A binder for this site on the 4a-hydroxytetrahydrobiopterin dehydratase of Candidatus Nanohaloarchaeota archaeon SVXNc faced a mixed chemical problem: a helix end, a loop and neighbouring strands, where acidic side chains lay among small hydrophobic patches. Polar groups buried there would need partners to replace the water they lost. The structures were modelled, and any gain, loss or preservation of binding was judged by computation rather than measured.

The target sequence: MSEEPLAEDEVDRKLQELEIWGQVGDKLATEIEFNSYKEAVFFANTVFSVAEKQFHHPKVTVEYGSVIIDVTTHEAEGLTEKDFAFAKEVEENLGEMDWS

The starting binder, a 124-residue nanobody: QVQLVESGGGLVQAGGSLTLSCVASGRTDRIFSMGWFRQAPGKEREFVAAIKWRSGSTNYADSVKGRFTISRDDAKNTVYLQMNSLKPEETAVYYCAATMTPYSLDDIDNVEYWGQGTQVTVSS

Predicted complex (target, then binder):
């Protein structure tokens, strides 16, 4: 059963509840900078754990000092509550780490 | 869909201070970050500073750290650049920049919107 995508005004409202995520096309995206590749890898592994926990899987790109994450609901051809739940948990995990 | 208007440029003596302002209008609810670039005569446009709108996180070019401060006023859709201890080599046109994407503004290719620019001239 496919989900329907959220309307644009609902997406706008939900984006205001997030600090590090923005919309790029039909995806939520973020770019998070780290002081080292080791830190980027540790955070990427956290993201993988969230993805398996929620059974909602992003694209994750790990660069030397950054992690780029894109997430969308493919079966809805847009953004759904699942994307925002994912984004929120990733943001919460980032806030609990002491990387600064 | 976003218009950026700079103000506050002018002539200042070396060691002096200026505050630049950039007012955004249009689809300002979607702006992710705003910032400043500058272009000196005969040089490429270079990153100066940026601020992420919701988080307040700031980023500065190494050459201006400790002397320049970027800040925002949410109610006015305005970003400010406080420039202290100005040097003659900082004479340039200063451009306001913005993006609706979460990608870093220190990469000029990520800039989606530009202002018209405001001239800053630092005399020795």
């Amino acid at each position: 059963m496919s989900e329907e995508p959220l309307a644009e005004d609902e997406v706008d409202r939900k984006l205001q509840e997030l600090e590090i995520w923005g919309q790029v096309g039909d995806k939520l995206a973020t770019e998070i900078e780290f002081n080292s590749y080791k830190e980027a890898v540790f955070f990427a592994n956290t993201v993988f754990s969230v993805a398996e926990k929620q059974f909602h899987h992003p694209k994750v790109t790990v660069e030397y000092g950054s992690v780029i994450i894109d997430v969308t609901t493919h079966e809805a051809e847009g953004l759904t509550e699942k994307d925002f739940a994912f984004a929120k948990e990733v943001e919460e995990n980032l806030g609990e780490m002491d990387w600064s | 869909q976003v218009q950026l208007v700079e103000s506050g440029g002018g002539l200042v003596q070396a060691g002096g201070s200026l505050t630049l302002s950039c007012v955004a209008s249009g689809r300002t609810d979607r702006i992710f970050s705003m910032g400043w670039f500058r272009q000196a005569p005969g040089k490429e446009r270079e990153f100066v500073a940026a601020i992420k709108w919701r988080s307040g996180s700031t980023n500065y070019a190494d050459s201006v750290k400790g002397r320049f401060t970027i800040s925002r006023d949410d109610a006015k859709n305005t970003v400010y650049l406080q420039m202290n201890s100005l040097k003659p080599e900082e004479t340039a046109v200063y451009y306001c920049a913005a993006t609706m994407t979460p990608y870093s503004l220190d990469d000029i290719d990520n800039v989606e919107y530009w202002g018209q620019g405001t001239q800053v001239t630092v005399s020795s």

Numbering is sequential along each chain and follows no antibody scheme. At the outset, the binder's CDR1 made salt bridges from R27 and R30 to the target's D12, and rested F32 on the target's I20 to G22. In CDR2, R54 hydrogen-bonded to the target backbone at L15, L18 and W21. In CDR3, P102 and Y103 lay over the target's V24 and A29. Each trial put mutations into the binder and was compared with the working design, the best so far.

The short version for the first trial, R54->F + P102->A, was much worse predicted binding. No reliable complex emerged. Phenylalanine could not donate the arginine's hydrogen bonds, and alanine offered less surface than proline to the target's G22, V24, A29 and T30, so either could have been responsible.

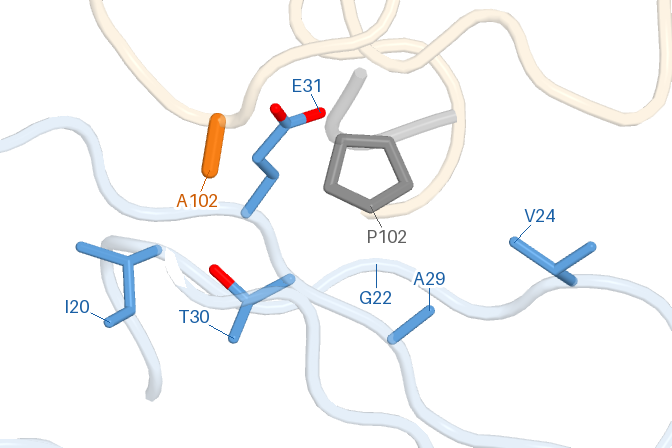
P102->A near the target's G22, V24, A29 and T30, with the old side chain gray, the new one orange and target residues blue. In every panel, a dashed line is a polar contact in that particular model; the text counts only contacts that most of the models share.

The predicted consequence of W53->L + M100->E was stronger binding, and this became the working design. Position 53 in CDR2 had no steady contact before or after, and position 100 in CDR3 merely gave up a glancing touch on the target's Q23. Elsewhere, the binder's S104 gained a hydrogen bond to the target's E33, and T101 left the target's V24. The target's D12 lost both its salt bridge with R27 and its unfavourable closeness to D29. The benefit may have been indirect, through loop positioning.

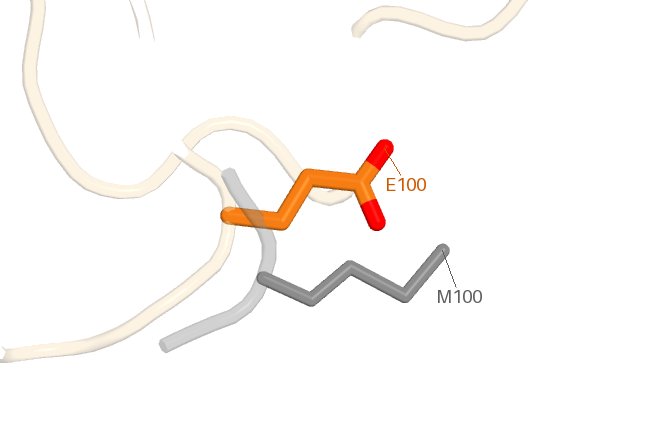
M100->E, with no target residue close enough to be drawn.

With F32->L + K52->R, the binder was expected to hold the target about as tightly as before, and the working design stood. Leucine only grazed the target's W21 and G22, where phenylalanine had packed against I20 and W21. Arginine reproduced the CDR2 lysine's hydrogen bond to the target's E31 backbone and its salt bridge with E33, as another long cation reasonably could.

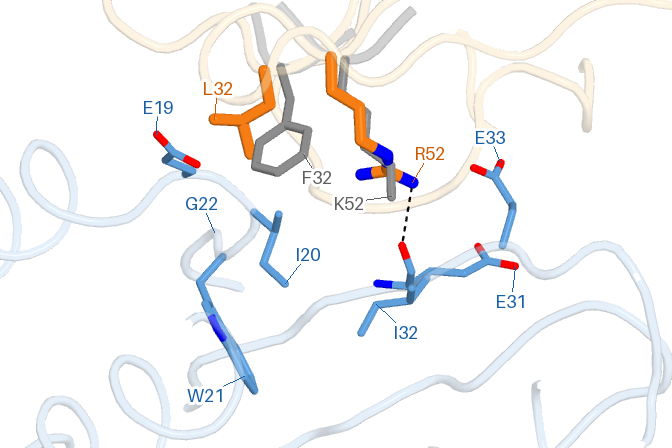
F32->L and K52->R beside the target's I20, W21, G22, E31 and E33.

For K52->G + S55->R, the predicted outcome was much weaker binding. Glycine gave up the lysine's bonds to the target's E31 and E33. The arginine at 55 lay against the target's I20, whereas serine had touched E19, and the binder's R54 lost its bond to the L15 backbone. Both the missing charge pair and crowding in CDR2 were plausible causes.

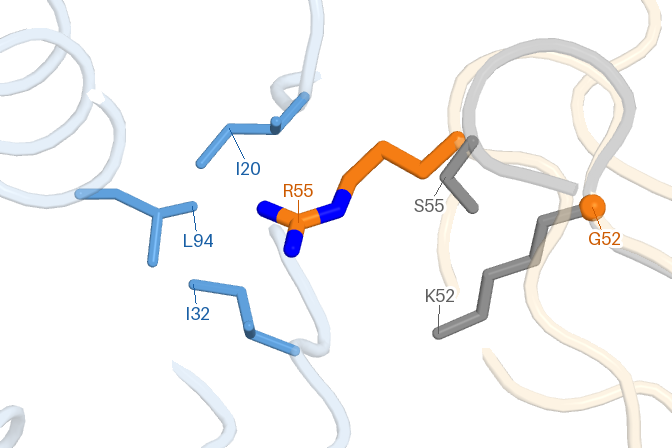
K52->G and S55->R near the target's I20, I32 and L94, with the old binder laid onto the new pose.

S55->A + D107->N strengthened predicted binding and was carried forward. Alanine sat against the target's E19 just as serine had, and position 107 in CDR3 had no steady contact in either form, so the contacts did not explain the gain. Shedding a hydroxyl at the interface, or a negative charge near an acidic target, might have helped.

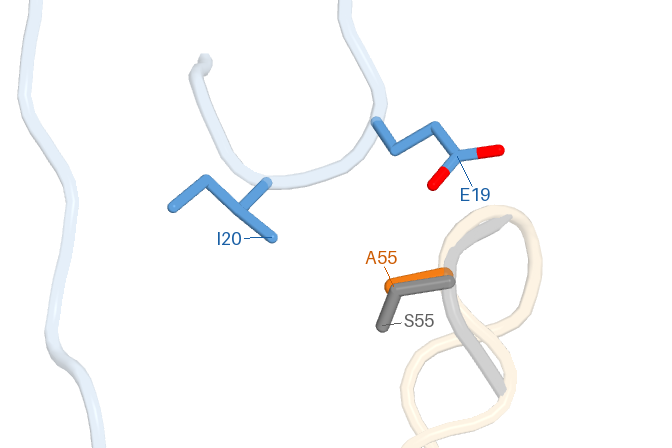
S55->A beside the target's E19 and I20.

Carrying K52->R + S104->K, the binder was modelled to hold far more loosely. The new lysine kept the backbone hydrogen bond to the target's E31 and replaced serine's hydrogen bond to E33 with a salt bridge. However, R52 had no bridge to E33, and the binder's N59 lost contact with it too. Since R52 had made that bridge earlier, the two cations may have competed for one carboxylate.

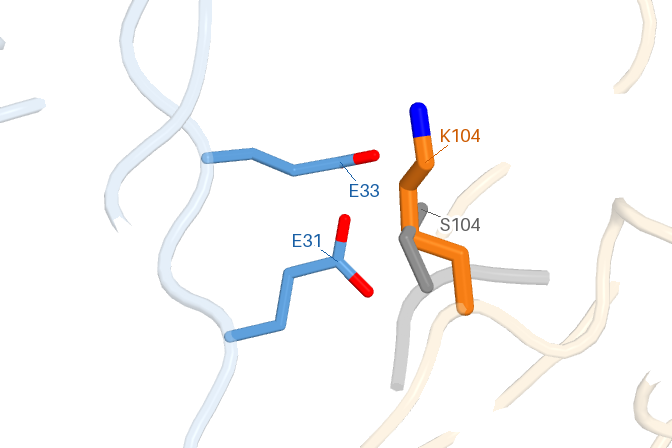
S104->K beside the target's E31 and E33.

In short, R54->N + Y103->H was predicted to bind much worse, and gave no trustworthy pose. In the working design, R54 donated hydrogen bonds to the target backbone at L15, Q16 and L18, bonded to the Q16 side chain, and lay along Q16 and E19. Arginine suits a helix end like this, where carbonyls point outward. Asparagine probably fell short, while histidine was a smaller, more polar cover than tyrosine for the target's V24, A29 and I68.

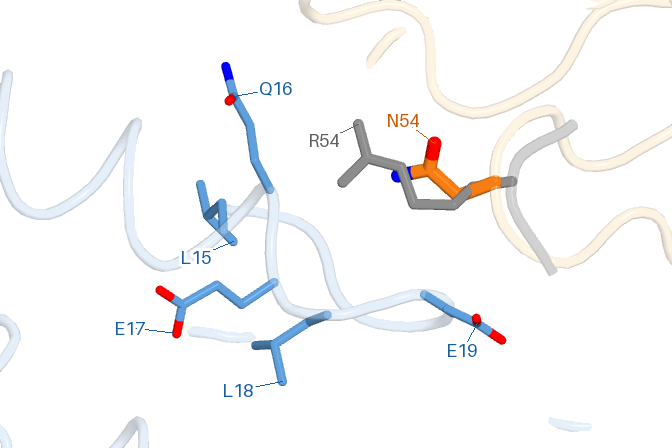
R54->N near the target's L15, Q16, L18 and E19.

The consequence of L53->W + A55->V was weaker predicted binding. The restored tryptophan still found no steady partner. Valine touched the target's I20 instead of E19, and the binder's R54 lost its Q16 side-chain bond and its contact with E19. Extra bulk on either side may have nudged the arginine out of place.

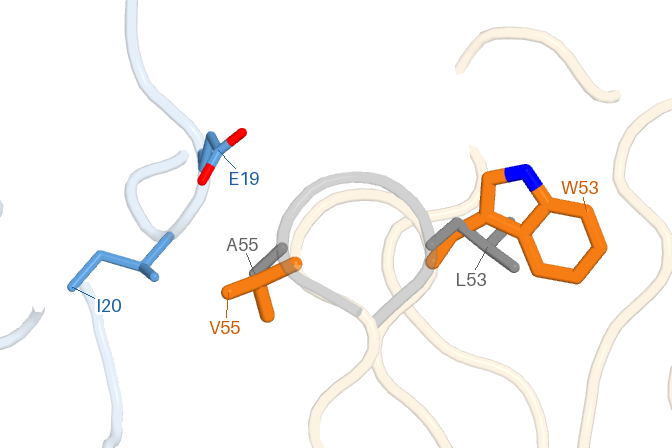
L53->W and A55->V near the target's E19 and I20.

As for R30->Y + R54->T, the predicted grip was far looser. Position 30 had no steady contact by this stage, and tyrosine added none. Threonine touched the target's E19 but made none of the arginine's hydrogen bonds, the likelier source of the damage.

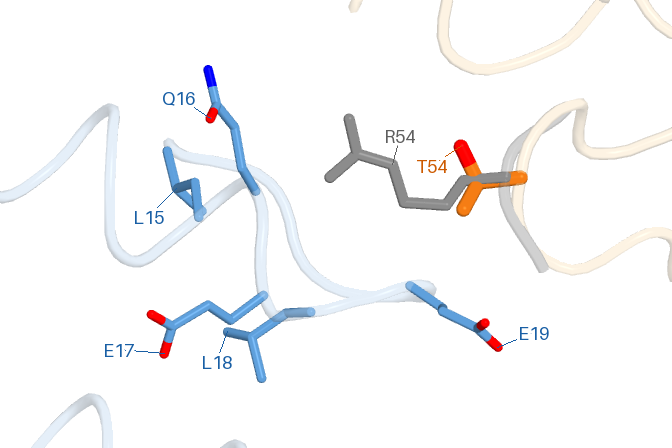
R54->T near the target's L15, Q16, L18 and E19.

The expected outcome for A55->Y + S104->K was worse binding. Tyrosine extended alanine's contact with the target's E19 to I20 and L94. Lysine kept the backbone bond to the target's E31 but only leaned on E33, which lost both serine's hydrogen bond and its salt bridge with the binder's K52. The added packing apparently could not pay for those polar losses.

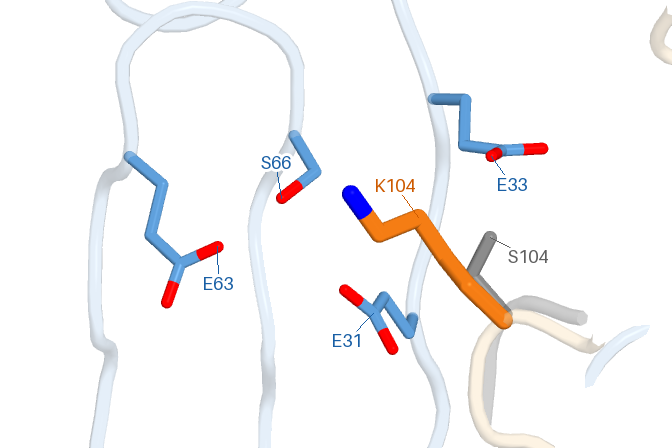
S104->K near the target's E31, E33, E63 and S66.

K52->R + N59->K weakened binding in the prediction. In CDR2, K59 formed a salt bridge with the target's E33, which asparagine had only touched, but position 52 lost its own, so the bridge simply changed hands. CDR1 regained hydrogen bonds to the target's Q16 and Q23, though D29 again approached the like-charged D12, and the binder's R54 lost part of its hold on Q16 and E19.

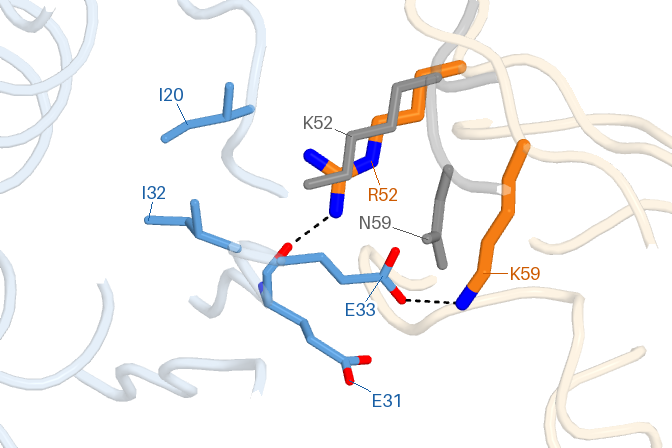
K52->R and N59->K around the target's E31, I32 and E33.

With R54->M + S104->D, the binder was expected to attach far more weakly, and no dependable complex was found. Methionine had much of arginine's length but no side-chain donors for the target backbone. Aspartate would have brought a negative charge up against the target's E31 and E33.

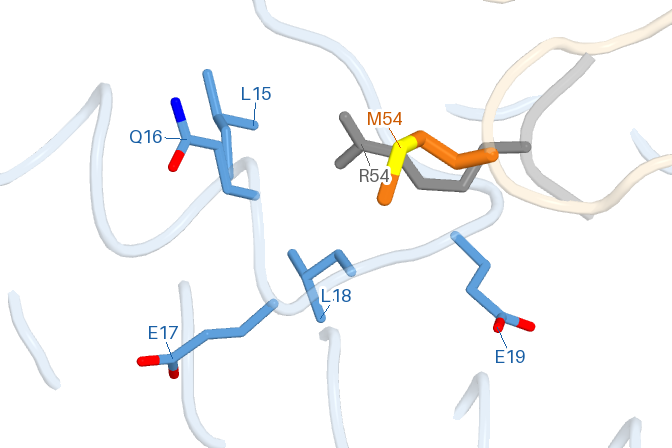
R54->M near the target's L15, Q16, L18 and E19.

N59->R + S104->V came down to much poorer computed binding. Arginine added a salt bridge to the target's E33. Valine kept the backbone bond to E31 and packed against both target glutamates, but could not hydrogen-bond to E33. A greasy branch against carboxylates may have cost more than the bridge returned.

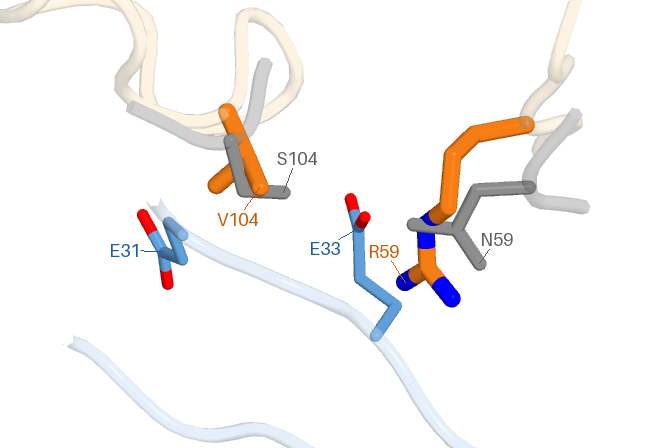
N59->R and S104->V beside the target's E31 and E33.

The predicted result of F32->Y + P102->A was greatly weakened binding, despite new hydrogen bonds. Tyrosine bonded to the target's I20 backbone, and alanine made a main-chain bond with E31, but lost proline's packing on V24 and T30. The binder's R54 also shifted, leaving the target's Q16 side chain and bonding to the W21 backbone. Proline's fit and rigidity may have been worth more than the additions.

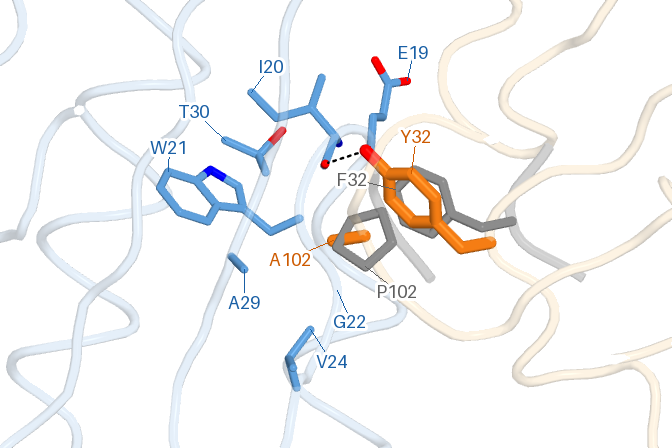
F32->Y and P102->A against the target's I20, W21, G22, V24, A29 and T30.

Given R54->M + S104->N, the binder was computed to hold much less tightly. Methionine only brushed the target's Q16 and E19, with the arginine's hydrogen bonds gone. Asparagine preserved serine's bonds to the target's E31 and E33, yet the binder's K52 lost its salt bridge, suggesting that even a modest enlargement at 104 could disturb this cluster.

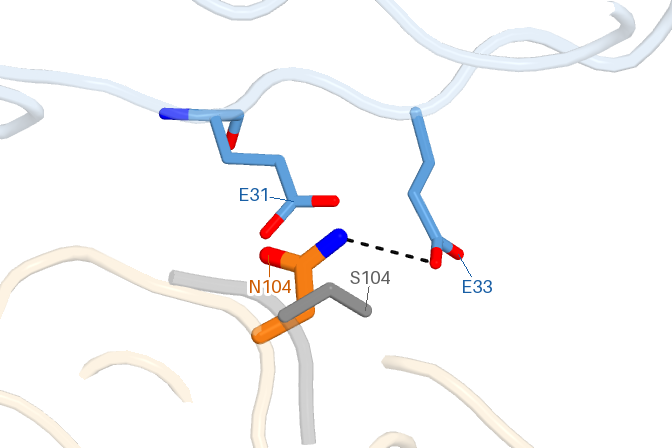
S104->N beside the target's E31 and E33.

The summary for R54->H + Y103->F was far worse modelled binding. Phenylalanine covered the target's V24, A29 and I68 as tyrosine had, whereas histidine scarcely reached E19 and made none of the arginine's bonds. That pointed to position 54, although the binder's N59 also left the target's E33.

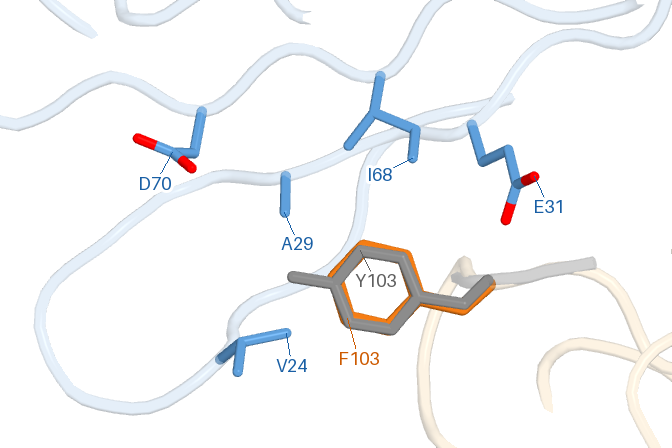
Y103->F among the target's V24, A29, E31, I68 and D70.

R54->P + Y103->S sharply weakened predicted binding and left no credible pose. Proline had no donor for the target's helix end and may have bent CDR2, while serine removed the ring that had covered the target's V24, A29 and I68.

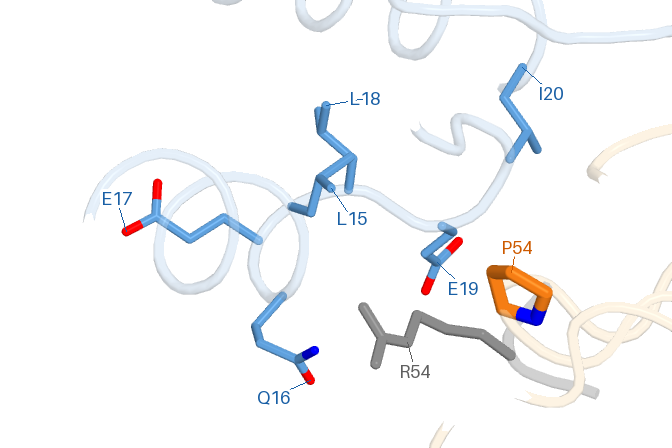
R54->P near the target's L15 to I20, with the variant laid onto the earlier design's pose.

With R30->G + R54->A, the modelled hold was looser. Position 30 again had no steady contact, and alanine retained only the packing against the target's E19. The loss was milder than in the earlier trials that replaced R54, for reasons the contacts did not reveal.

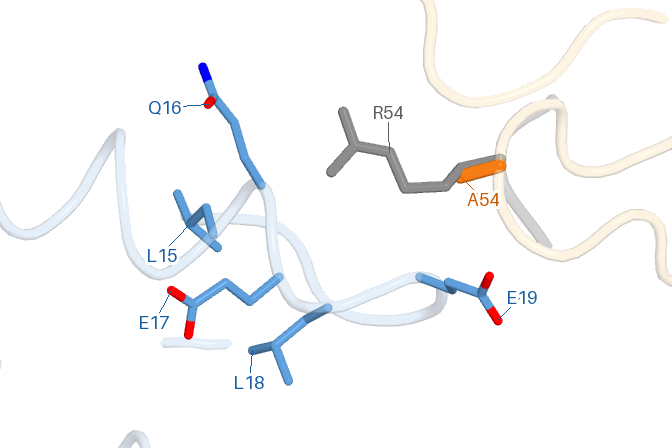
R54->A near the target's L15, Q16, L18 and E19.

In brief, R54->S + P102->Y was expected to bind far worse, with no convincing complex. Serine was probably too short to span the target's backbone carbonyls, and tyrosine may have been too large for proline's place over the target's G22, V24, A29 and T30.

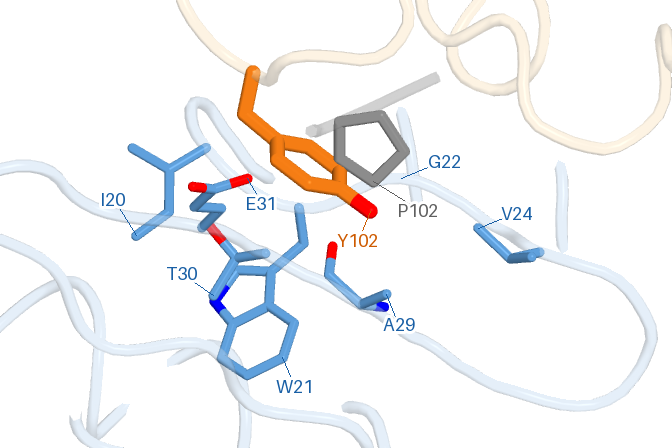
P102->Y near the target's G22, V24, A29 and T30.

The best design overall came from the fifth trial and carried W53->L + S55->A + M100->E + D107->N. Its interface was modelled with confidence, and it was predicted to bind far better than the starting nanobody.

Its sequence: QVQLVESGGGLVQAGGSLTLSCVASGRTDRIFSMGWFRQAPGKEREFVAAIKLRAGSTNYADSVKGRFTISRDDAKNTVYLQMNSLKPEETAVYYCAATETPYSLDNIDNVEYWGQGTQVTVSS

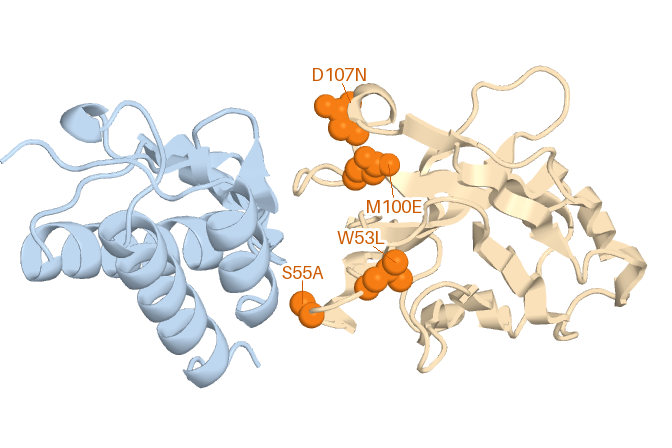
The whole final complex, with the target pale blue, the binder pale orange and the side chains that differ from the start as orange spheres.

Above all, the predictions favored arginine at binder position 54, donating hydrogen bonds to the target backbone at L15, Q16 and L18. Every variant without it fared worse, though each also carried a second mutation. Beside it they favored a small residue at 55, against the target's E19. Around the target's E31 and E33, they preferred a long cation at 52, a small hydroxyl at 104 and a neutral N59. The nonpolar contacts came from P102 over the target's G22, V24, A29 and T30, an aromatic ring at 103 over V24, A29 and I68, and F32 on I20 and W21, where leucine seemed tolerable. The predictions argued against bulk at 55 or 104, against replacing the proline, and against crowding more cations around the target's E33, where a new salt bridge often came at the expense of the existing one.